# Varying a minibinder against tapeworm dynein light chain

A lysine, long and positively charged, projects from a strand at the binding site of the target, dynein light chain from Eucestoda (the true tapeworms). The binder is a 91-residue miniprotein whose fourth strand pairs with a target strand. All structures here are computed, and each mutation's effect is inferred from a prediction of the interface rather than measured.

Target sequence: MCSNAGNCNTYGNNQQCLKPVFKQAELSDDCKRIVLTAVRKATMLYCHEDEMAKCIRIELNEKLKGLWHVIVGKHFASFFTYTPGLMAHVLYGDMQFLVYQYQGNA

Starting binder: SNSPPRIVRSLRELVRAGERDEDRAAFTARRGDLTVEFILDRRRPGLFLVTMLASQRGRNPTYRARTTSSPRRFVRAAKRAVRREYGVELD

Backbone model:
């Protein structure tokens, strides 16, 4: 359960119509909505990127099934393989969120 | 952020878009059933989020993303990765 955020979300969410947007998405429309909702909730609840990532991962595992990987940060490099239809890259202000699943040969 | 990227015709033009501090540019290469899409987004002057998505029938796609002041270095590394992974030379 995503809980125990400090007050950092208060000033960050107060001043503008900032919305999470997809930089890249290979998701159904229902999955897109769930991912954006999860990103909003995590940023409202937590100040630290690893707590946001955990929060998002728990929600996606619950609502979309499977085992999701989540990376959150302002500046990073990434390179990964993902299962088709199960990847999104979300921008929300200066924060970035990568969510994806990967199943190897099975 | 929400505007469509300017579609360029080569990786060289994509790099030049970054060097000119342009807001958004995109390039797609197709070699057989391999598609490689590059998108450059400016986060602020001189700093870019550059991404590459490579997809091929019968293989899981790969995604490379980096916030960088050097789109040229990103493209160079991405070209090497595509050659290593797919045996394809991107121009």

Mutations are always in the binder. Each mutant is built from and compared with the working design, the best so far.

## 1. P61F and Y63L

On binder strand 4, Pro61 touches target Tyr82 and Pro84, while Tyr63 nestles among target Gln24, Phe80, Tyr82, Met87, His89 and Leu98. What do P61F and Y63L do?

The modelled interface deteriorates sharply. The binder cannot be placed reliably, so no new contacts can be read and neither mutation can be singled out.

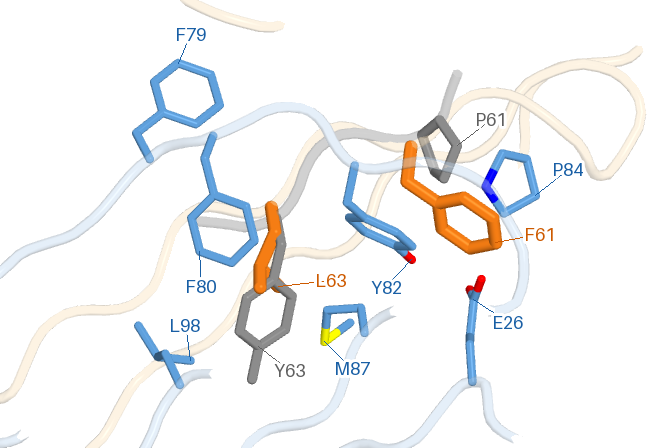
Y63L and P61F overlaid on the earlier pose, with old side chains gray, new ones orange and target residues, including Phe80, Tyr82 and Pro84, blue. Throughout, dashed lines are the polar contacts of just the one model drawn; the text follows the consensus of the predictions, so the two can differ.

## 2. Y63V and A65Y

Along the strand from Tyr63 and its pocket, binder Ala65 pairs backbones with target Ser78. How does Y63V with A65Y fare?

This pair is expected to hurt badly. The binder's placement is again uncertain, but a ring at position 65 apparently cannot stand in for one at 63.

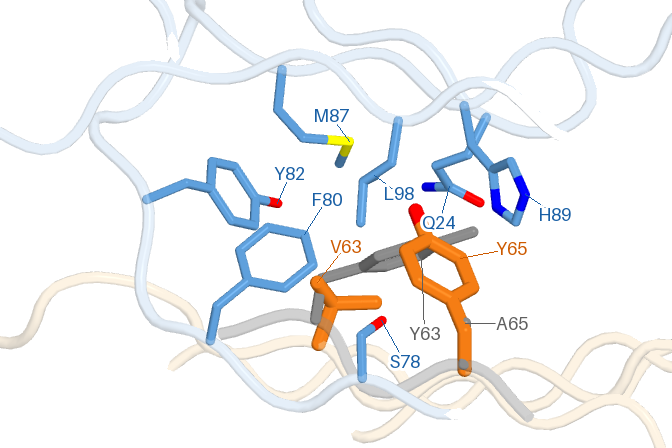
Y63V and A65Y with target Ser78, Phe80 and His89.

## 3. Y63T

Besides filling its pocket, binder Tyr63 hydrogen-bonds to target His89. What happens with Y63T alone?

The modelled interface deteriorates. Threonine keeps the backbone bond to target Phe80 and touches Phe80 and Tyr82, but misses Gln24, Met87, His89 and Leu98. It probably leaves the largely hydrophobic pocket underfilled.

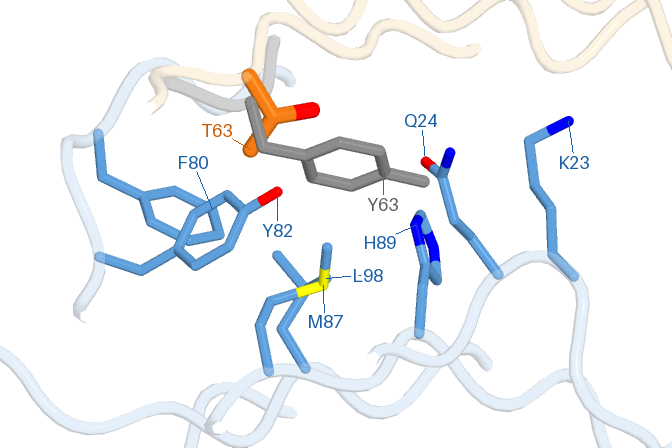
Y63T with target Phe80, Tyr82, Met87 and Leu98.

## 4. D41E and P61Y

Binder Asp41, on strand 2, forms a salt bridge with target Lys23, and Pro61 rests against target Tyr82 and Pro84. What follows from D41E and P61Y?

Little change is expected, and neither is kept. Glu41 preserves the bridge without packing against the lysine, while Tyr61 additionally reaches target Glu26. Gains and losses may cancel.

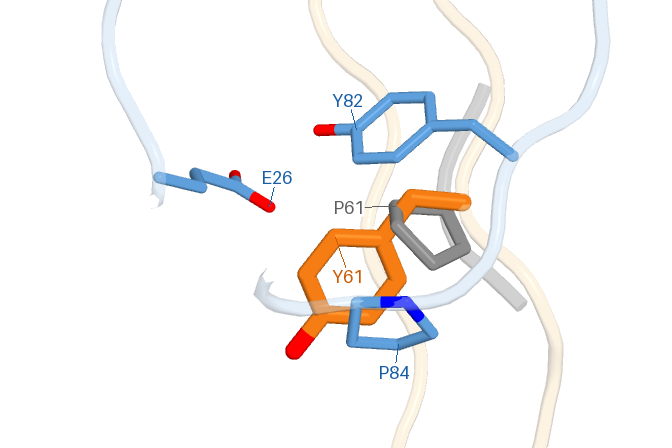
P61Y with target Glu26, Tyr82 and Pro84.

## 5. L53F

Leu53, on binder strand 3, leans on target Gln24. What is the effect of L53F?

It is expected to hurt. Phenylalanine contacts target Glu26 and Tyr82 instead, suggesting that the rigid ring fits poorly beside Gln24.

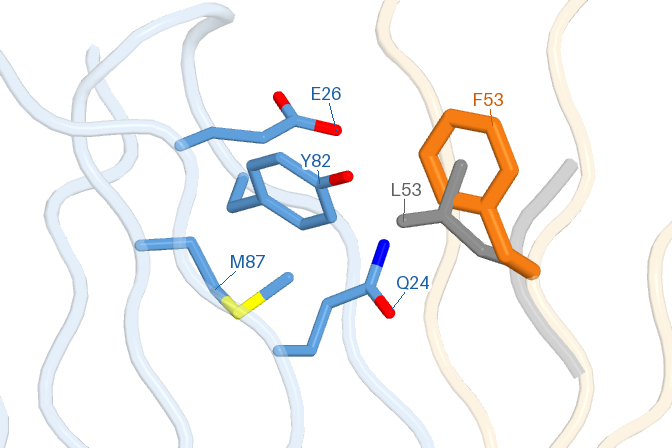
L53F with target Gln24, Glu26 and Tyr82.

## 6. I39P and R43Q

On binder strand 2, Ile39 touches target Lys23, while Arg43 meets target Leu91 and hydrogen-bonds to the Gly93 backbone. How do I39P and R43Q compare?

With these, the modelled interface deteriorates. Both new residues only graze the target. Proline, lacking a backbone NH, may also disturb the strand, though its share is unknown.

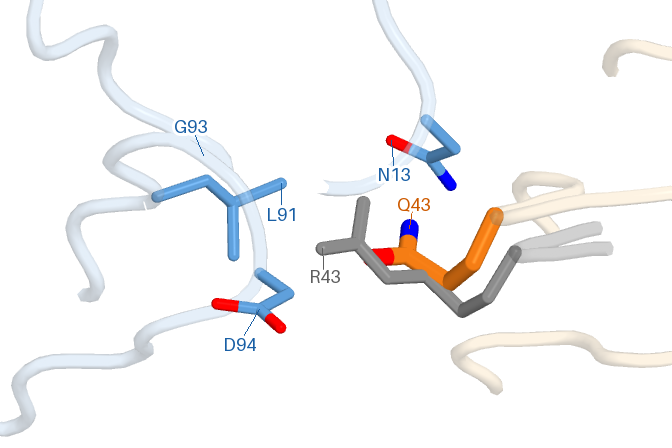
R43Q with target Leu91, Gly93 and Asp94.

## 7. L47I and L53Q

On binder strand 3, Leu47 brushes target His75 and Leu53 contacts target Gln24. What comes of L47I with L53Q?

The modelled interface holds level, and the working design stays. Ile47 has no lasting contact, while Gln53 remains against target Gln24 and hydrogen-bonds to it and Tyr82. These bonds may only repay the cost of shedding water.

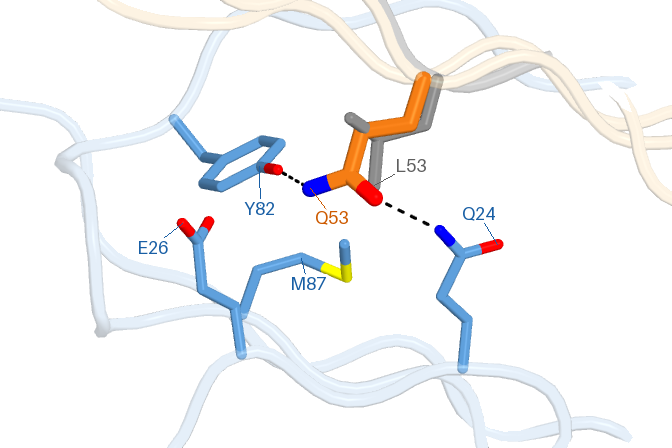
L53Q with target Gln24 and Tyr82.

## 8. A65S

Binder Ala65 meets target Ser78 through a backbone hydrogen bond. Does A65S matter?

The modelled interface improves greatly, and this mutant becomes the working design. Serine keeps the strand pairing and adds a side-chain hydrogen bond to target Ser78. Its hydroxyl seems to supply a polar partner while demanding little room.

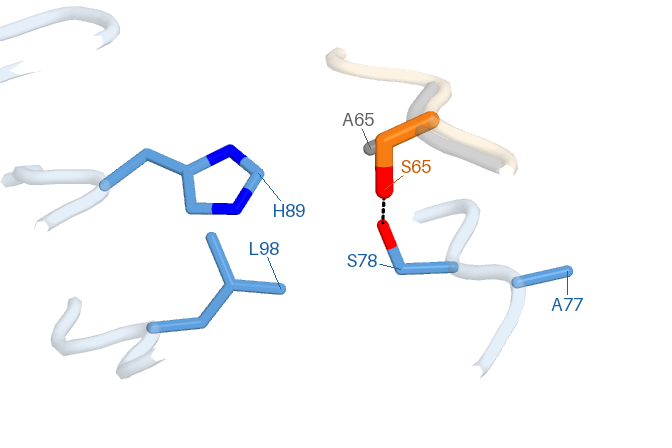
A65S with target Ala77, Ser78 and His89.

## 9. N2P and S65N

Asn2, in a binder loop, skims target Val21, and binder Ser65 bonds to target Ser78. What about N2P with S65N?

Together they are expected to hurt. Pro2 settles against target Val21, and Asn65 keeps the hydrogen bonds while pressing on target Ser78 and His89. The contacts offer no clear explanation, though asparagine may crowd the site.

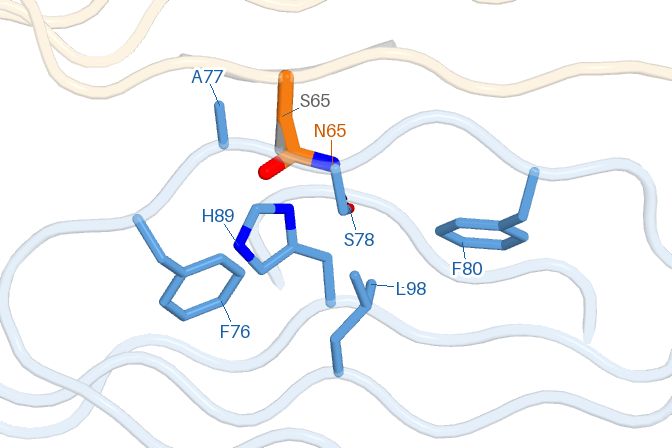
S65N with target Ser78, Phe80 and His89.

## 10. I39D and R66E

Binder Ile39 lies against target Lys23, now with a backbone hydrogen bond too, and Arg66 on strand 4 touches target Ala77. What do I39D and R66E bring?

They are expected to help, and both join Ser65 in the working design. Asp39 forms a salt bridge with target Lys23, while Glu66 still touches Ala77. The new charge pair is a plausible cause, but neither mutation is tested alone.

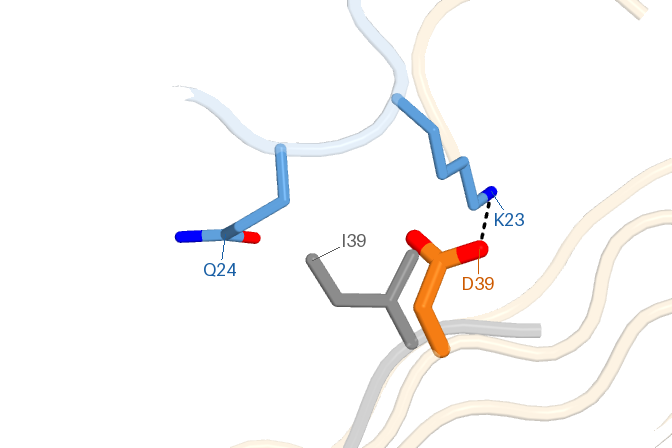
I39D with target Lys23 and Gln24.

## 11. R43N and Y63L

Binder Arg43 bonds to the backbone of target Gly93, and binder Tyr63 fills its pocket. How does the interface respond to R43N and Y63L?

It deteriorates severely in the model. Asn43 loses that bond and scarcely reaches target His75, and Leu63 retains only target Phe80. Lost pocket packing probably contributes, as with Y63T.

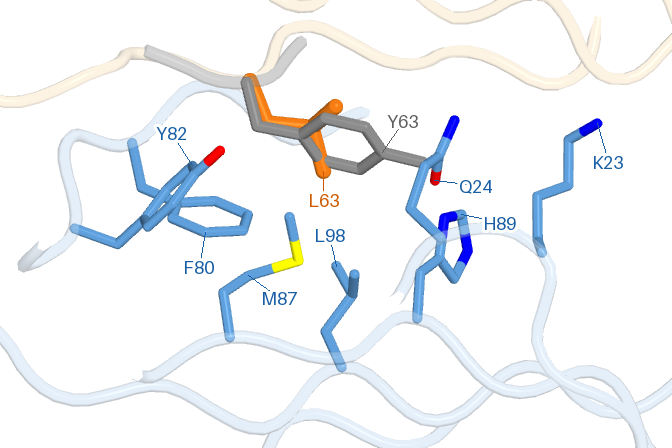
Y63L with target Phe80, Met87, His89 and Leu98.

## 12. P61Y and Y63F

Binder Pro61 touches target Tyr82 and Pro84, and the Tyr63 hydroxyl bonds to target His89. Where do P61Y and Y63F lead?

No real difference is expected, so neither is adopted. Tyr61 again adds target Glu26. Phe63 loses target His89 and Gln24 but keeps Phe80, Tyr82, Met87 and Leu98, suggesting that the ring matters more than its hydroxyl.

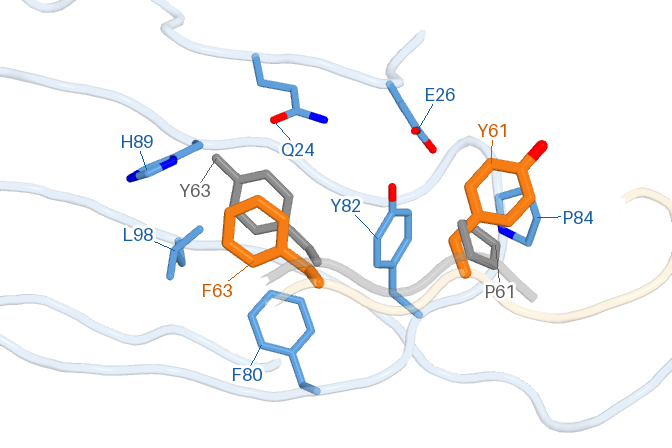
Y63F and P61Y with target Glu26, Phe80, Tyr82 and His89.

## 13. T51D and Y63W

Thr51, on binder strand 3, now only grazes target Lys23, while binder Tyr63 occupies the pocket by target Phe80. What results from T51D and Y63W?

The modelled interface deteriorates steeply. Trp63 keeps most pocket contacts. Asp51 gains a salt bridge to target Lys23, but binder Asp41 loses its own. The acids may compete for the lysine, and the larger ring may fit awkwardly.

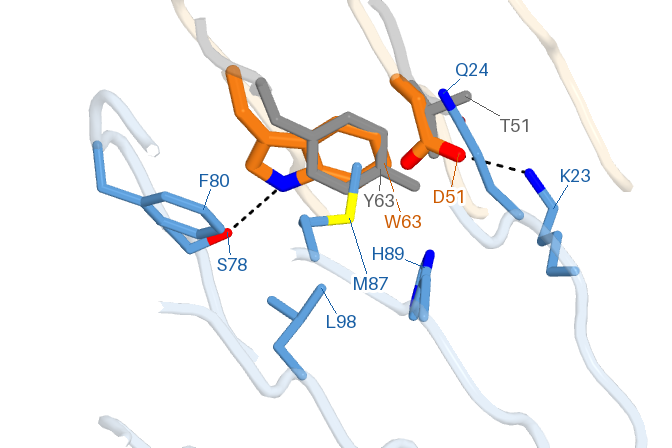
Y63W and T51D with target Lys23, Ser78 and Phe80.

## 14. D41Y and T67D

Binder Asp41 pairs with target Lys23, and Thr67 on strand 4 touches target His75 and bonds to Gln96. How do D41Y and T67D fare?

The modelled interface is about the same, and neither is kept. Tyr41 trades the bridge for packing against target Lys23 and Leu91, while Asp67 hydrogen-bonds to target His75 and Gln96. With binder Asp39 present, the acid at 41 may be dispensable.

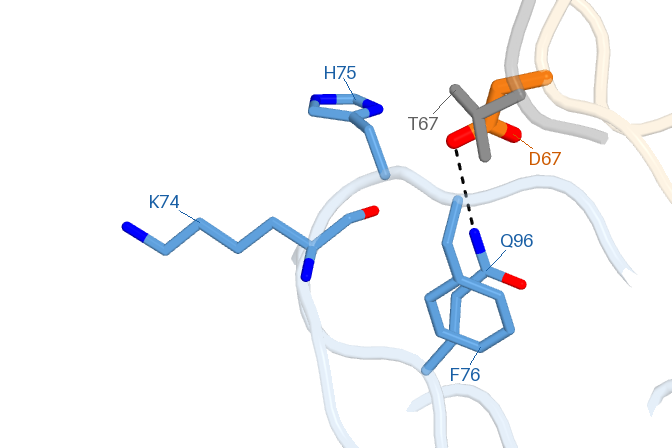
T67D with target His75 and Gln96.

## 15. Y63W

Binder Tyr63 sits in the pocket, bonded to target His89. What does Y63W do by itself?

It is expected to hurt, though less than alongside T51D, which implies that Asp51 adds harm there. Tryptophan touches the same pocket residues but hydrogen-bonds to target Ser78 instead. Since phenylalanine also lacks the His89 bond, size or shape is the likelier problem.

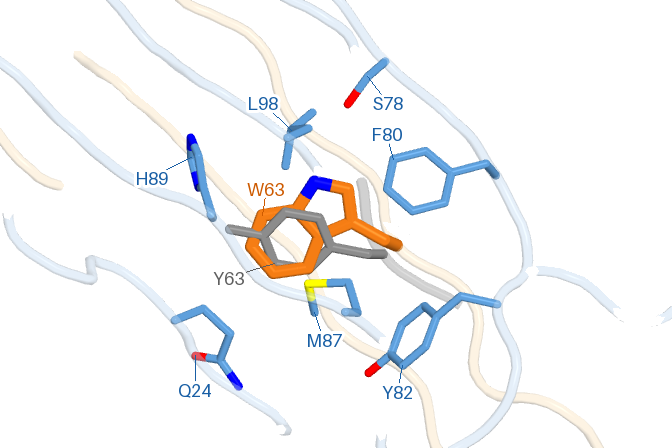
Y63W with target Ser78, Met87, His89 and Leu98.

## 16. S65A

Binder Ser65 engages target Ser78 through backbone and side chain. With Asp39 and Glu66 in place, what does S65A do?

The modelled interface deteriorates. Alanine preserves the backbone bonding but loses the side-chain bond, supporting the inference that the hydroxyl contributes.

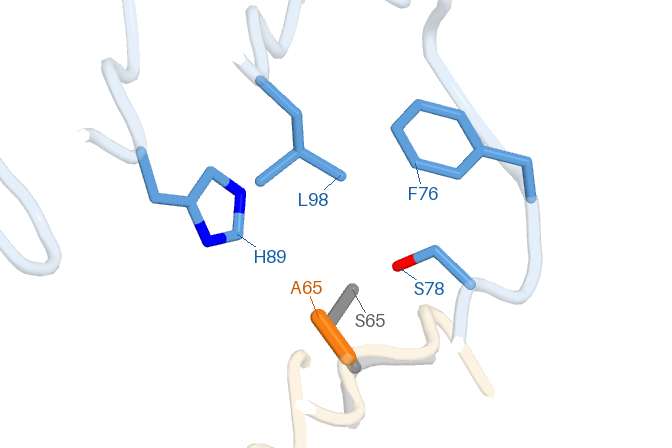
S65A with target Ser78 and His89.

## 17. R24W

Arg24, on binder strand 1, holds its positive charge near that of target Lys23. What is expected of R24W?

Essentially no change, and the working design stands. Tryptophan removes the like-charge pairing but hardly touches the lysine. Any repulsion may be mild, or its relief offset by packing lost elsewhere.

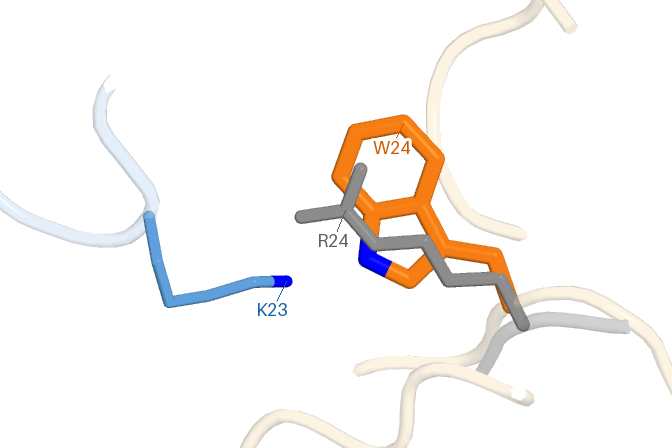
R24W with target Lys23.

## 18. P61R and R64M

On binder strand 4, Pro61 contacts target Tyr82 and Pro84, and Arg64 lies on target Phe79. What happens with P61R and R64M?

The modelled interface improves, and both are carried forward. Arg61 keeps proline's contacts and adds a salt bridge to target Glu26, which tyrosine only packs against. Met64 offers target Phe79 a nonpolar partner. Either or both could be responsible.

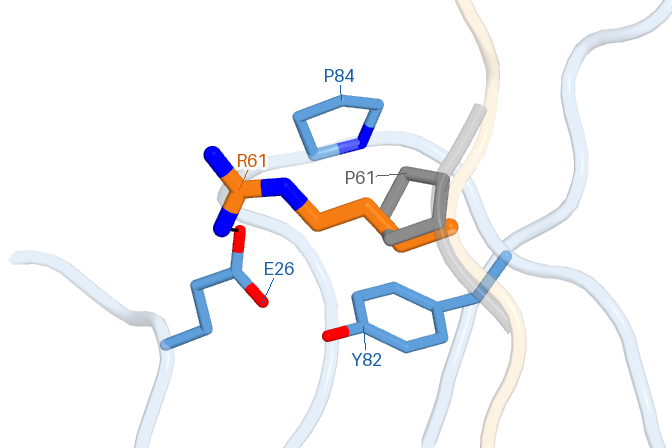
P61R with target Glu26, Tyr82 and Pro84.

## What this target wants from a binder

The best design overall carries I39D, P61R, R64M, A65S and R66E. Its interface is confidently modelled and far better than the starting one.

Final binder: SNSPPRIVRSLRELVRAGERDEDRAAFTARRGDLTVEFDLDRRRPGLFLVTMLASQRGRNRTYMSETTSSPRRFVRAAKRAVRREYGVELD

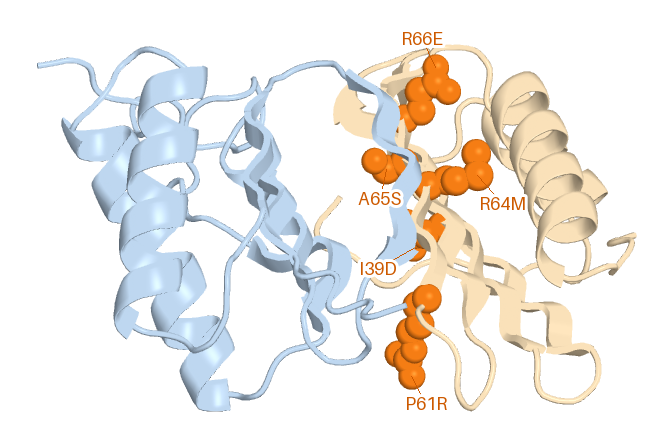
The final complex, with the target pale blue, the binder pale orange and side chains that differ from the start as orange spheres.

The predictions favor a binder strand paired with the backbone of target Ser78, Phe80 and Tyr82. Along it, they favor tyrosine at position 63, with phenylalanine apparently tolerated, and serine at 65 to hydrogen-bond with target Ser78. These positions have the clearest support, from single mutations.

Around that core, they favor complementary charges: binder Asp39 facing target Lys23, and binder Arg61 facing target Glu26. Each shares its credit with a companion, respectively Glu66 beside target Ala77 and Met64 against target Phe79. Binder positions 24, 41 and 67 appear more permissive, and 53 accepts leucine or glutamine against target Gln24.

The predictions disfavor smaller nonaromatic residues or tryptophan at 63, phenylalanine at 53 and, at least alongside Trp63, another acid at 51. Larger residues at 65 and proline at 39 also look best avoided, though that evidence comes only from paired mutations.